The target is the ribosome assembly RNA-binding protein YhbY from Eubacteriales.

Target sequence: MINGKQRAMLRKMGNRLDPTIQIGKGGINENVINEARRELFDKELVKISVLRNVPESTKQISDEIARQTGAEVVQVIGRKFVLYKRNEEEPIIML

Starting nanobody binder, numbered sequentially along the chain: DVQLQASGGGSVQAGGSLRLSCVASQNISSFYFMGWYRQVPGSQRERVALIVAGEIWYAGSVEGRFTISRDNAKNSIYLQMNNLKPEDSAVYYCRAHDSRSYWGQGTQVTVSS

A model of the two together, with the target as the first chain:
Amino acid sequence: MINGKQRAMLRKMGNRLDPTIQIGKGGINENVINEARRELFDKELVKISVLRNVPESTKQISDEIARQTGAEVVQVIGRKFVLYKRNEEEPIIML
Amino acid sequence: DVQLQASGGGSVQAGGSLRLSCVASQNISSFYFMGWYRQVPGSQRERVALIVAGEIWYAGSVEGRFTISRDNAKNSIYLQMNNLKPEDSAVYYCRAHDSRSYWGQGTQVTVSS
């Protein structure tokens, strides 16, 4: 689990990211989870956007994807959120 | 395929300065990760200074003495090394990472007391 200093650093990094995954009416599905897993493995961070037509809250979606990927939620801002997962074999973000 | 060319190493007395350069064959503005590593024979390669998603990190042993920077117009990153110490002697490697890692060939830095 990341501490407050580590979270602050991750938030700064997340602010510079563009979303690479969008969640639409299909909601959370296997493709979304696999894309998130791949990006977390490759970059340790992923920013995901939730389209307006999705009935679940962005927080609900972020918590569920974090659970399924083993990631931590770094931040939720509006309809976007950032997840973090350390690559234990080759970390690239130094916290 | 990305190619990285590191240069700027050399011999210097303790307290001196060197500036390392790493030139990429492609536009570097798209790289998620760029940075400098160093290796002493018989040891593991260690992280020195990194830029990850636009944020800069330094190893504690070099913080305040080394500065990483990049020049997108020249497709280059640099490592300005000030107040060099004998323990900074190593082969310095640059690394770029997007979906895979690319490594430069390395440049030797030797600091004499």

All structures and outcomes described here are computed by a prediction model, not measured, and real binding may differ.

The first mutant combines G to K at position 54 in CDR2 with R to L at position 95 and S to T at position 99 in CDR3. In the starting design, which serves as the current lead, the binder's R95 forms a salt bridge with target E90, while G54 and S99 only graze target R16 and D42, respectively. Carrying these mutations, the binder is predicted to interact far more weakly with the target. The model cannot place it reliably. Leucine cannot keep the salt bridge, which is a plausible cost, but the three effects cannot be separated.

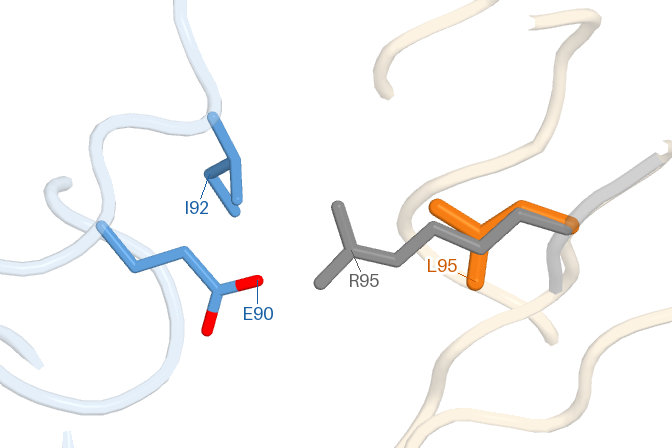
R to L at position 95, overlaid on the earlier design's pose near E90 and I92, with the old side chain in gray, the new one in orange and target residues in blue. In every panel, a dashed line is a polar contact in that particular model; the text counts only contacts that most of the models share.

The next mutant changes only G to Q at position 54, where the glycine lies at the edge of contact with target R16. Set against the current lead, its predicted binding is inferior, and no dependable arrangement of the complex emerges. Glycine permits backbone angles that other residues adopt poorly, so glutamine may strain the CDR2 turn or simply take up too much room.

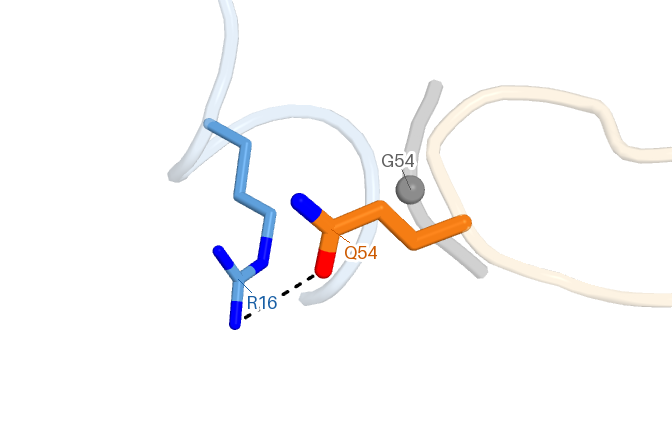
G to Q at position 54, shown with target R16.

G to E at position 54 puts a negative charge on the same glycine site beside target R16. Relative to the current lead, this mutation is expected to reduce binding. The binder's placement is uncertain, so there is no evidence for a new salt bridge. Opposite charges alone seem insufficient to make up for replacing the glycine.

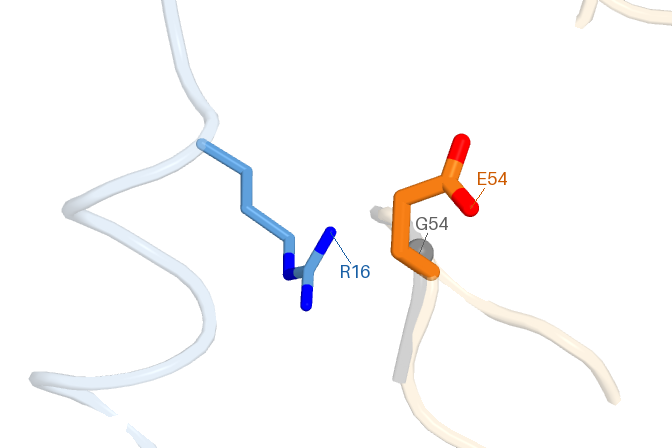
G to E at position 54, shown with target R16.

Another mutant joins A to P at position 53 in CDR2 with D to E at position 98 and S to D at position 99 in CDR3. The binder's A53 rests against target M13, D98 pairs with K43, and S99 brushes D42. The computed result is much poorer binding, with no trustworthy structure of the complex. Proline could distort CDR2, glutamate could misalign the salt bridge, and aspartate could repel target D42, but none of these is tested separately.

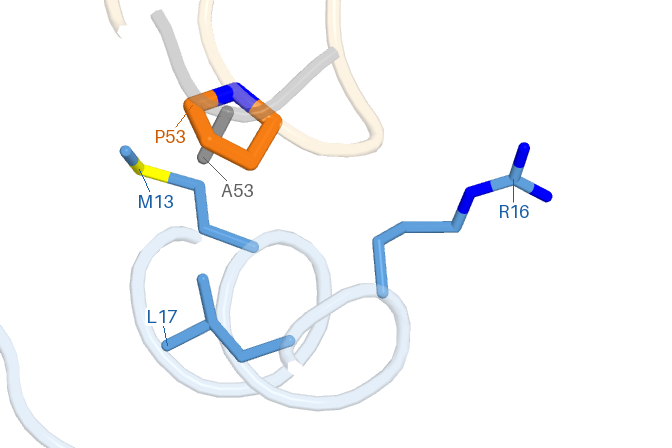
A to P at position 53, shown with target M13, R16 and L17.

Y to E at position 32 alters CDR1, where the tyrosine lies against target L17, K43 and I92 and donates a hydrogen bond to the K43 backbone. The resulting complex is likely much looser than that of the current lead. Its geometry is unresolved. Although glutamate might seem a good partner for a lysine, this site probably needs a broad ring to cover the nonpolar surface around it.

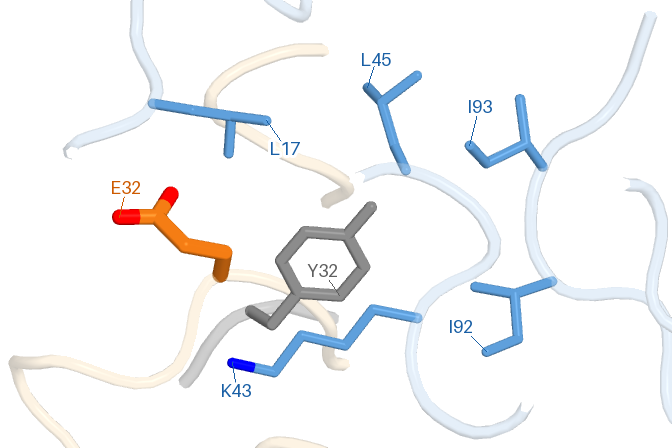
Y to E at position 32, shown with target L17, K43, L45, I92 and I93.

A further mutant carries Y to W at position 32, L to F at position 50 and A to E at position 53. The binder's Y32 occupies the site formed by target L17, K43 and I92, L50 in CDR2 lightly touches I92 and M94, and A53 meets M13. With these mutations, predicted binding is sharply down, and the model settles on no clear binding mode. A charge against target M13 or crowding near I92 and M94 could be responsible, and the result does not reveal how tryptophan itself is tolerated.

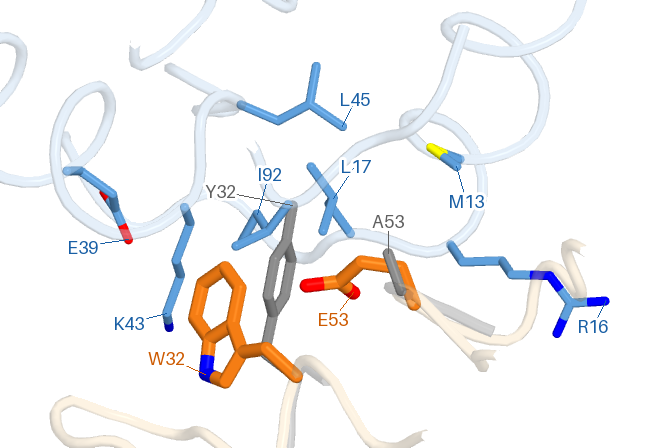
Y to W at position 32 and A to E at position 53, overlaid on the earlier design's pose with target M13, R16, L17, E39, K43, L45 and I92.

G to D at position 54 places a shorter acid where the glycine skims target R16. The modelled interaction is weaker than that of the current lead, and the complex is poorly defined. Glutamine, glutamate and aspartate all fare worse here, which points to the loss of glycine more than to any particular length or charge.

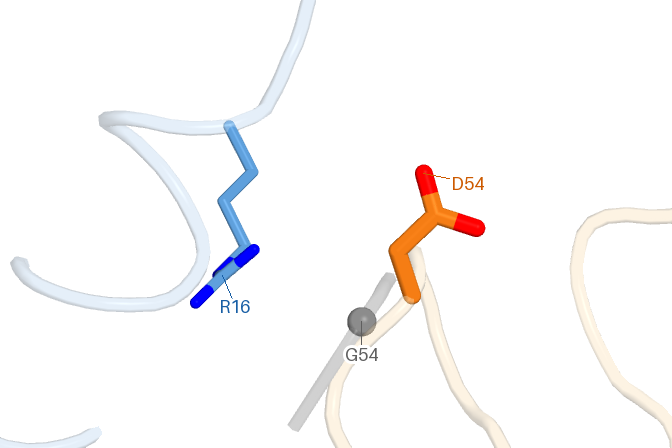
G to D at position 54, shown with target R16.

Y to V at position 32 substitutes a small, branched side chain for the ring that contacts target L17, K43 and I92. Compared with the current lead, this mutant's predicted binding is far inferior. No reliable contacts can be assigned. Nonpolar character is apparently not enough, since valine has less reach and no side-chain donor for the target's K43 backbone.

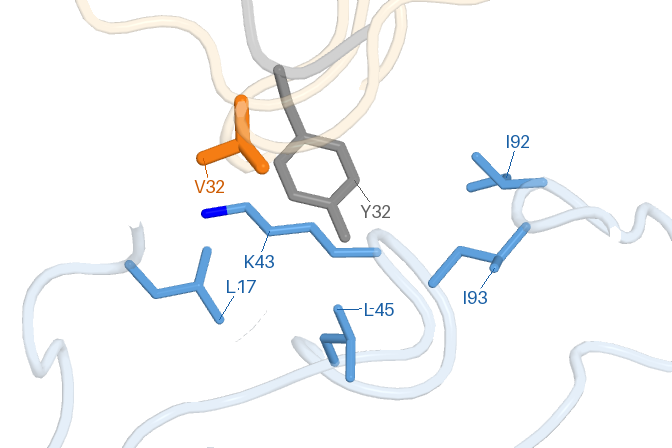
Y to V at position 32, shown with target L17, K43, L45, I92 and I93.

Y to H at position 32 offers a different aromatic ring to the same target residues, L17, K43 and I92. The mutation is expected to reduce binding greatly, and again the binder has no well-supported position. Histidine can donate a hydrogen bond, but it is smaller and more polar than tyrosine. Together, the substitutions suggest that this site needs a large ring.

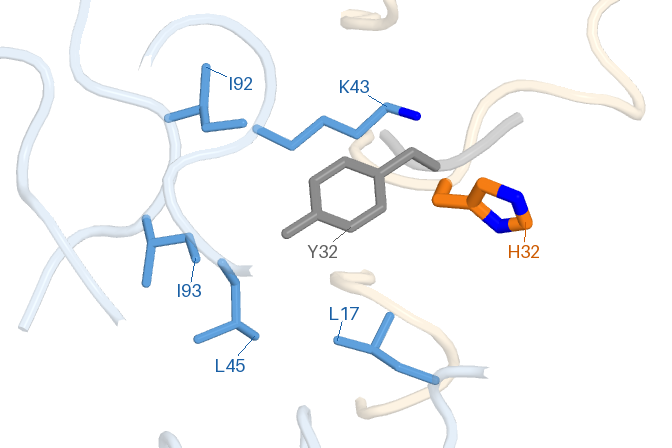
Y to H at position 32, shown with target L17, K43, L45, I92 and I93.

H to Y at position 97 changes a CDR3 residue that hydrogen bonds to the backbone of target D42. The prediction is improved binding, and this mutant becomes the current lead. Y97 also hydrogen bonds to D42 and lies against both D42 and K43. In CDR2, V52 gains contact with target M13 and I92, and A53 gains a backbone hydrogen bond to R16, although the salt bridge between binder D98 and target K43 is lost. The larger ring probably adds contact while preserving a polar link, and may seat the whole binder slightly differently.

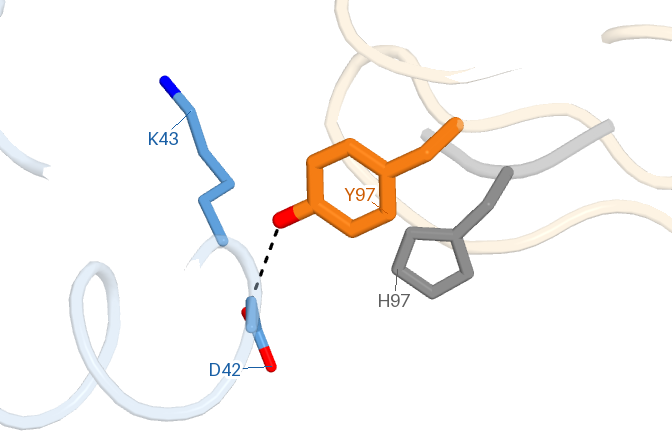
H to Y at position 97, shown with target D42 and K43.

A to V at position 53 is made on this new background, where the alanine touches target M13 and forms a backbone hydrogen bond to R16. The complex is likely tighter than that of the current lead, so the valine is carried forward alongside Y97. V53 keeps both interactions and extends its packing to target R16 and L17. Binder E55 gains contact with target M9, while binder G54 loses a backbone hydrogen bond to R16. A modest increase in nonpolar bulk appears to fill the space beside this target helix more completely.

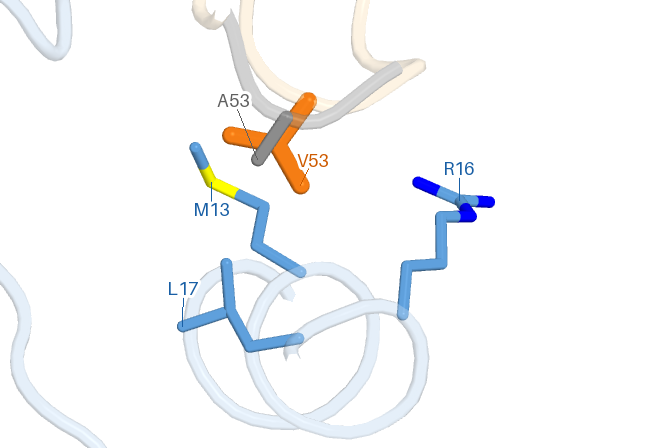
A to V at position 53, shown with target M13, R16 and L17.

The next mutant combines F to L at position 33 in CDR1, E to D at position 55 in CDR2 and S to D at position 99. The binder's F33 contacts target I92, and S99 only grazes D42 and K43. E55 lies along target M9 and M13 and forms salt bridges with K12 and R16. Predicted binding is essentially flat, and the current lead is retained. L33 still meets I92, and D55 keeps M9, M13 and K12 but loses the bridge to R16, while D99 makes no persistent contact. Position 33 therefore seems not to require a ring, although offsetting effects could be hidden in the combination.

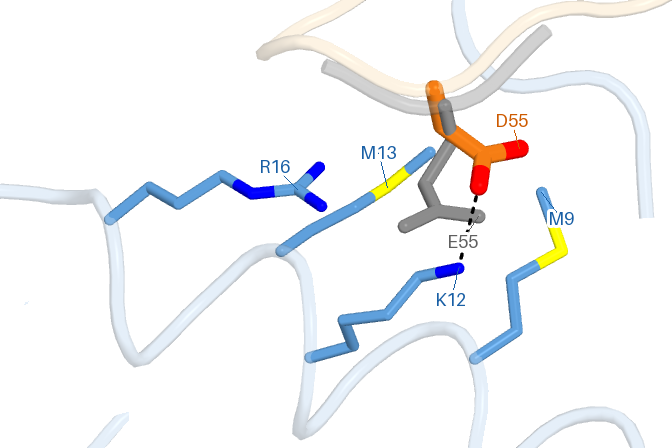
E to D at position 55, shown with target M9, K12, M13 and R16.

S to Y at position 99 introduces a large ring where the serine makes marginal contact with target D42 and K43. With this mutation, the binder's computed interaction is far weaker than that of the current lead. The model gives no credible placement, so contacts cannot explain the result. In this background, the tyrosine may be difficult to accommodate.

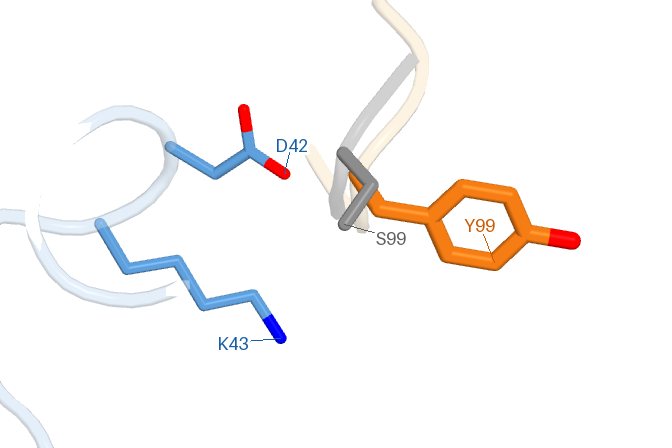
S to Y at position 99, overlaid on the earlier design's pose with target D42 and K43.

Another mutant has G to D at position 54, R to I at position 95 and Y to F at position 97. In the current lead, G54 sits just beside target R16, R95 pairs with E90, and Y97 touches I92 and hydrogen bonds to the D42 backbone. Predicted binding proves far inferior, with the complex left undetermined. The mutations remove a salt-bridging charge and a hydrogen-bonding hydroxyl, and include an aspartate that was unfavorable alone in the starting design. Any of these could contribute.

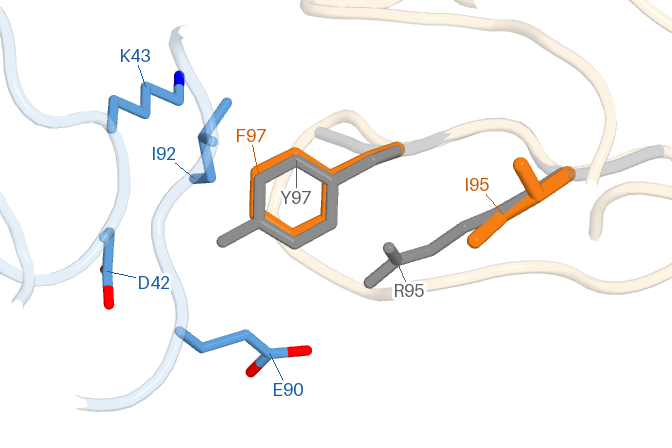
Y to F at position 97 and R to I at position 95, overlaid on the earlier design's pose with target D42, K43, E90 and I92.

Y to W at position 32 is next combined with F to M at position 33 and S to Y at position 99. In the current lead, Y32 contacts target K43 and I92 and bonds to the K43 backbone, F33 meets I92, and S99 brushes D42 and K43. Together these mutations are predicted to improve binding greatly, and all three pass into the new current lead. W32 keeps the backbone hydrogen bond and lies against target L17, K43 and L45, while M33 maintains contact with I92. Y99 hydrogen bonds to target E39 and stretches across E39, D42 and K43. Binder V53 no longer packs against target R16, and binder E55 loses its salt bridge to K12.

Tryptophan fits the apparent need for a large ring with a hydrogen-bond donor, and tyrosine extends the interface along a target helix. However, Y99 was strongly unfavorable alone, and W32 appeared earlier in an unfavorable combination. The gain belongs to the set, perhaps because the CDR1 changes let the binder sit in a way that accommodates Y99.

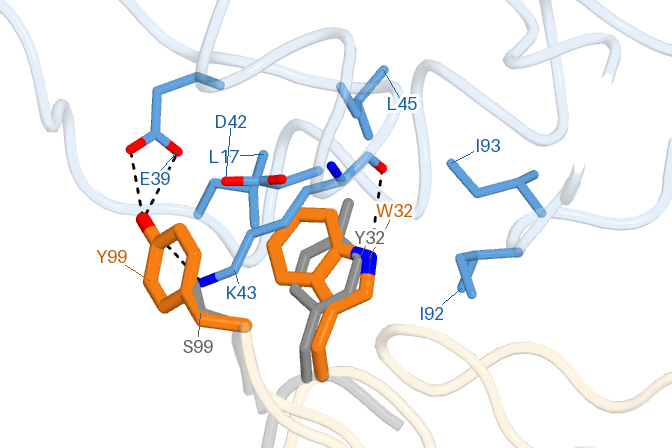
Y to W at position 32 and S to Y at position 99, shown with target L17, E39, D42, K43, L45, I92 and I93.

Y to F at position 99 removes only the hydroxyl from the ring that hydrogen bonds to target E39 and covers E39, D42 and K43. The modelled outcome is much poorer binding. F99 retains contact with D42 alone, and binder M33 loses its contact with target I92. In this background the hydroxyl appears important, probably because its bond to E39 holds the ring in place against the helix.

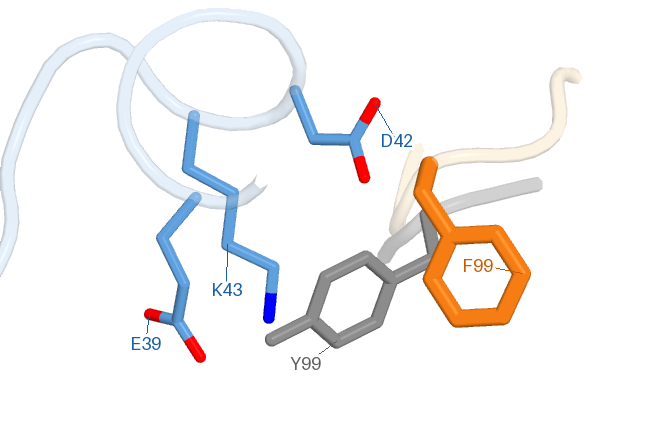
Y to F at position 99, shown with target E39, D42 and K43.

A further mutant brings together W to Q at position 32, E to F at position 55 and D to S at position 98. W32 lies against target L17, K43 and L45 and bonds to the K43 backbone. E55 runs along target M9, K12 and M13 and pairs with R16, and D98 again bridges to K43 in the current lead. The mutant complex is likely far looser, and its structure cannot be assigned with confidence. Losing the large ring and both acidic partners is a plausible cause, though their separate shares are unknown.

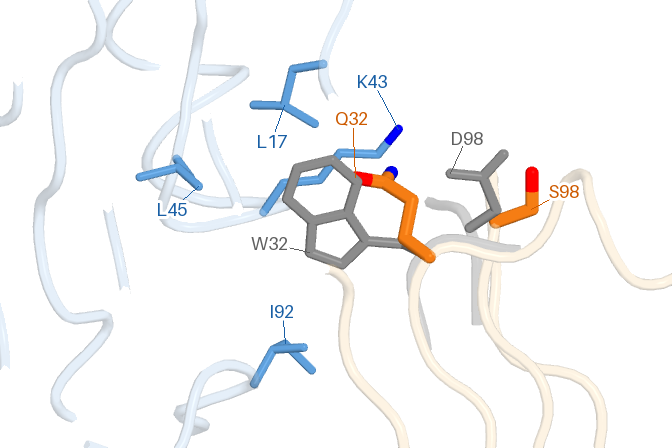
W to Q at position 32 and D to S at position 98, overlaid on the earlier design's pose with target L17, K43, L45 and I92.

G to K at position 54 is combined with E to D at position 55 and Y to K at position 99. Beforehand, G54 skims target R16, E55 contacts M9, K12 and M13 and bridges to R16, and Y99 bonds to E39 while covering E39, D42 and K43. Predicted binding is down steeply from the current lead. K54 lies against R16 and forms a backbone hydrogen bond to it, D55 bridges to K12 and touches M13, and K99 contacts only D42. Binder V52 loses target I93, and binder V53 loses both M13 and its hydrogen bond to R16. The new contacts seem not to compensate for the disturbed CDR2 packing and the missing tyrosine, but no single mutation can be blamed.

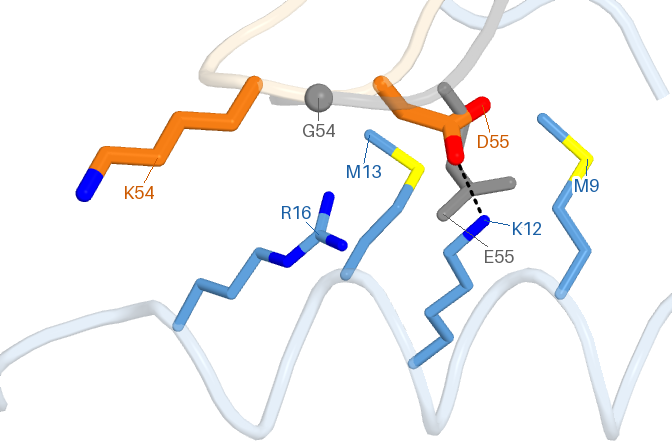
E to D at position 55 and G to K at position 54, shown with target M9, K12, M13 and R16.

The best design overall carries Y to W at position 32, F to M at position 33, A to V at position 53, H to Y at position 97 and S to Y at position 99. It is predicted to bind far better than the starting design, and its interface is modelled with confidence.

Final sequence: DVQLQASGGGSVQAGGSLRLSCVASQNISSFWMMGWYRQVPGSQRERVALIVVGEIWYAGSVEGRFTISRDNAKNSIYLQMNNLKPEDSAVYYCRAYDYRSYWGQGTQVTVSS

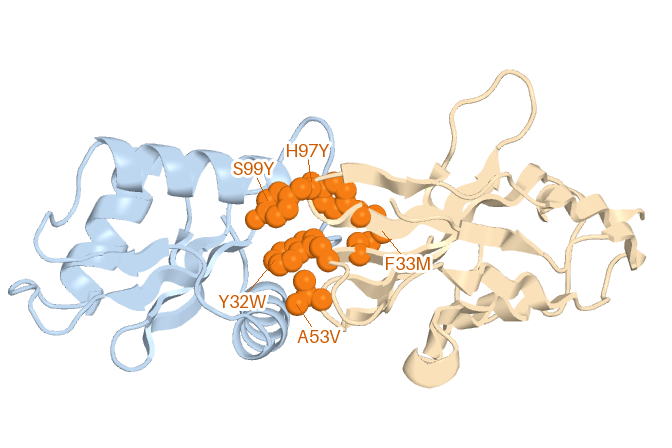
The whole final complex, with the target in pale blue, the binder in pale orange and the side chains that differ from the start as orange spheres.

For this target, the predictions favor a large aromatic residue with a hydrogen-bond donor at binder position 32, covering target L17 and K43 and bonding to the K43 backbone. In CDR3 they favor tyrosine at position 97, against target D42, and tyrosine at position 99, with its hydroxyl on target E39. The latter is favorable only in the background that includes W32 and M33. Position 33 accepts several nonpolar side chains against target I92, and position 53 suits a compact hydrophobic residue such as valine against target M13.

Around these positions, binder E55 and D98 supply acidic partners for target R16 and K43. Binder L50, V52 and W57 cover the nonpolar stretch from target I92 to M94, and framework R47 contacts M94 and bonds to the P91 backbone, although none of these supporting roles is tested in isolation. The predictions argue against smaller or charged residues at position 32, against replacing G54, and against removing the hydroxyl from Y99. They also suggest caution over nonpolar replacements for R95 and over proline or glutamate at position 53, which appear only in unfavorable combinations.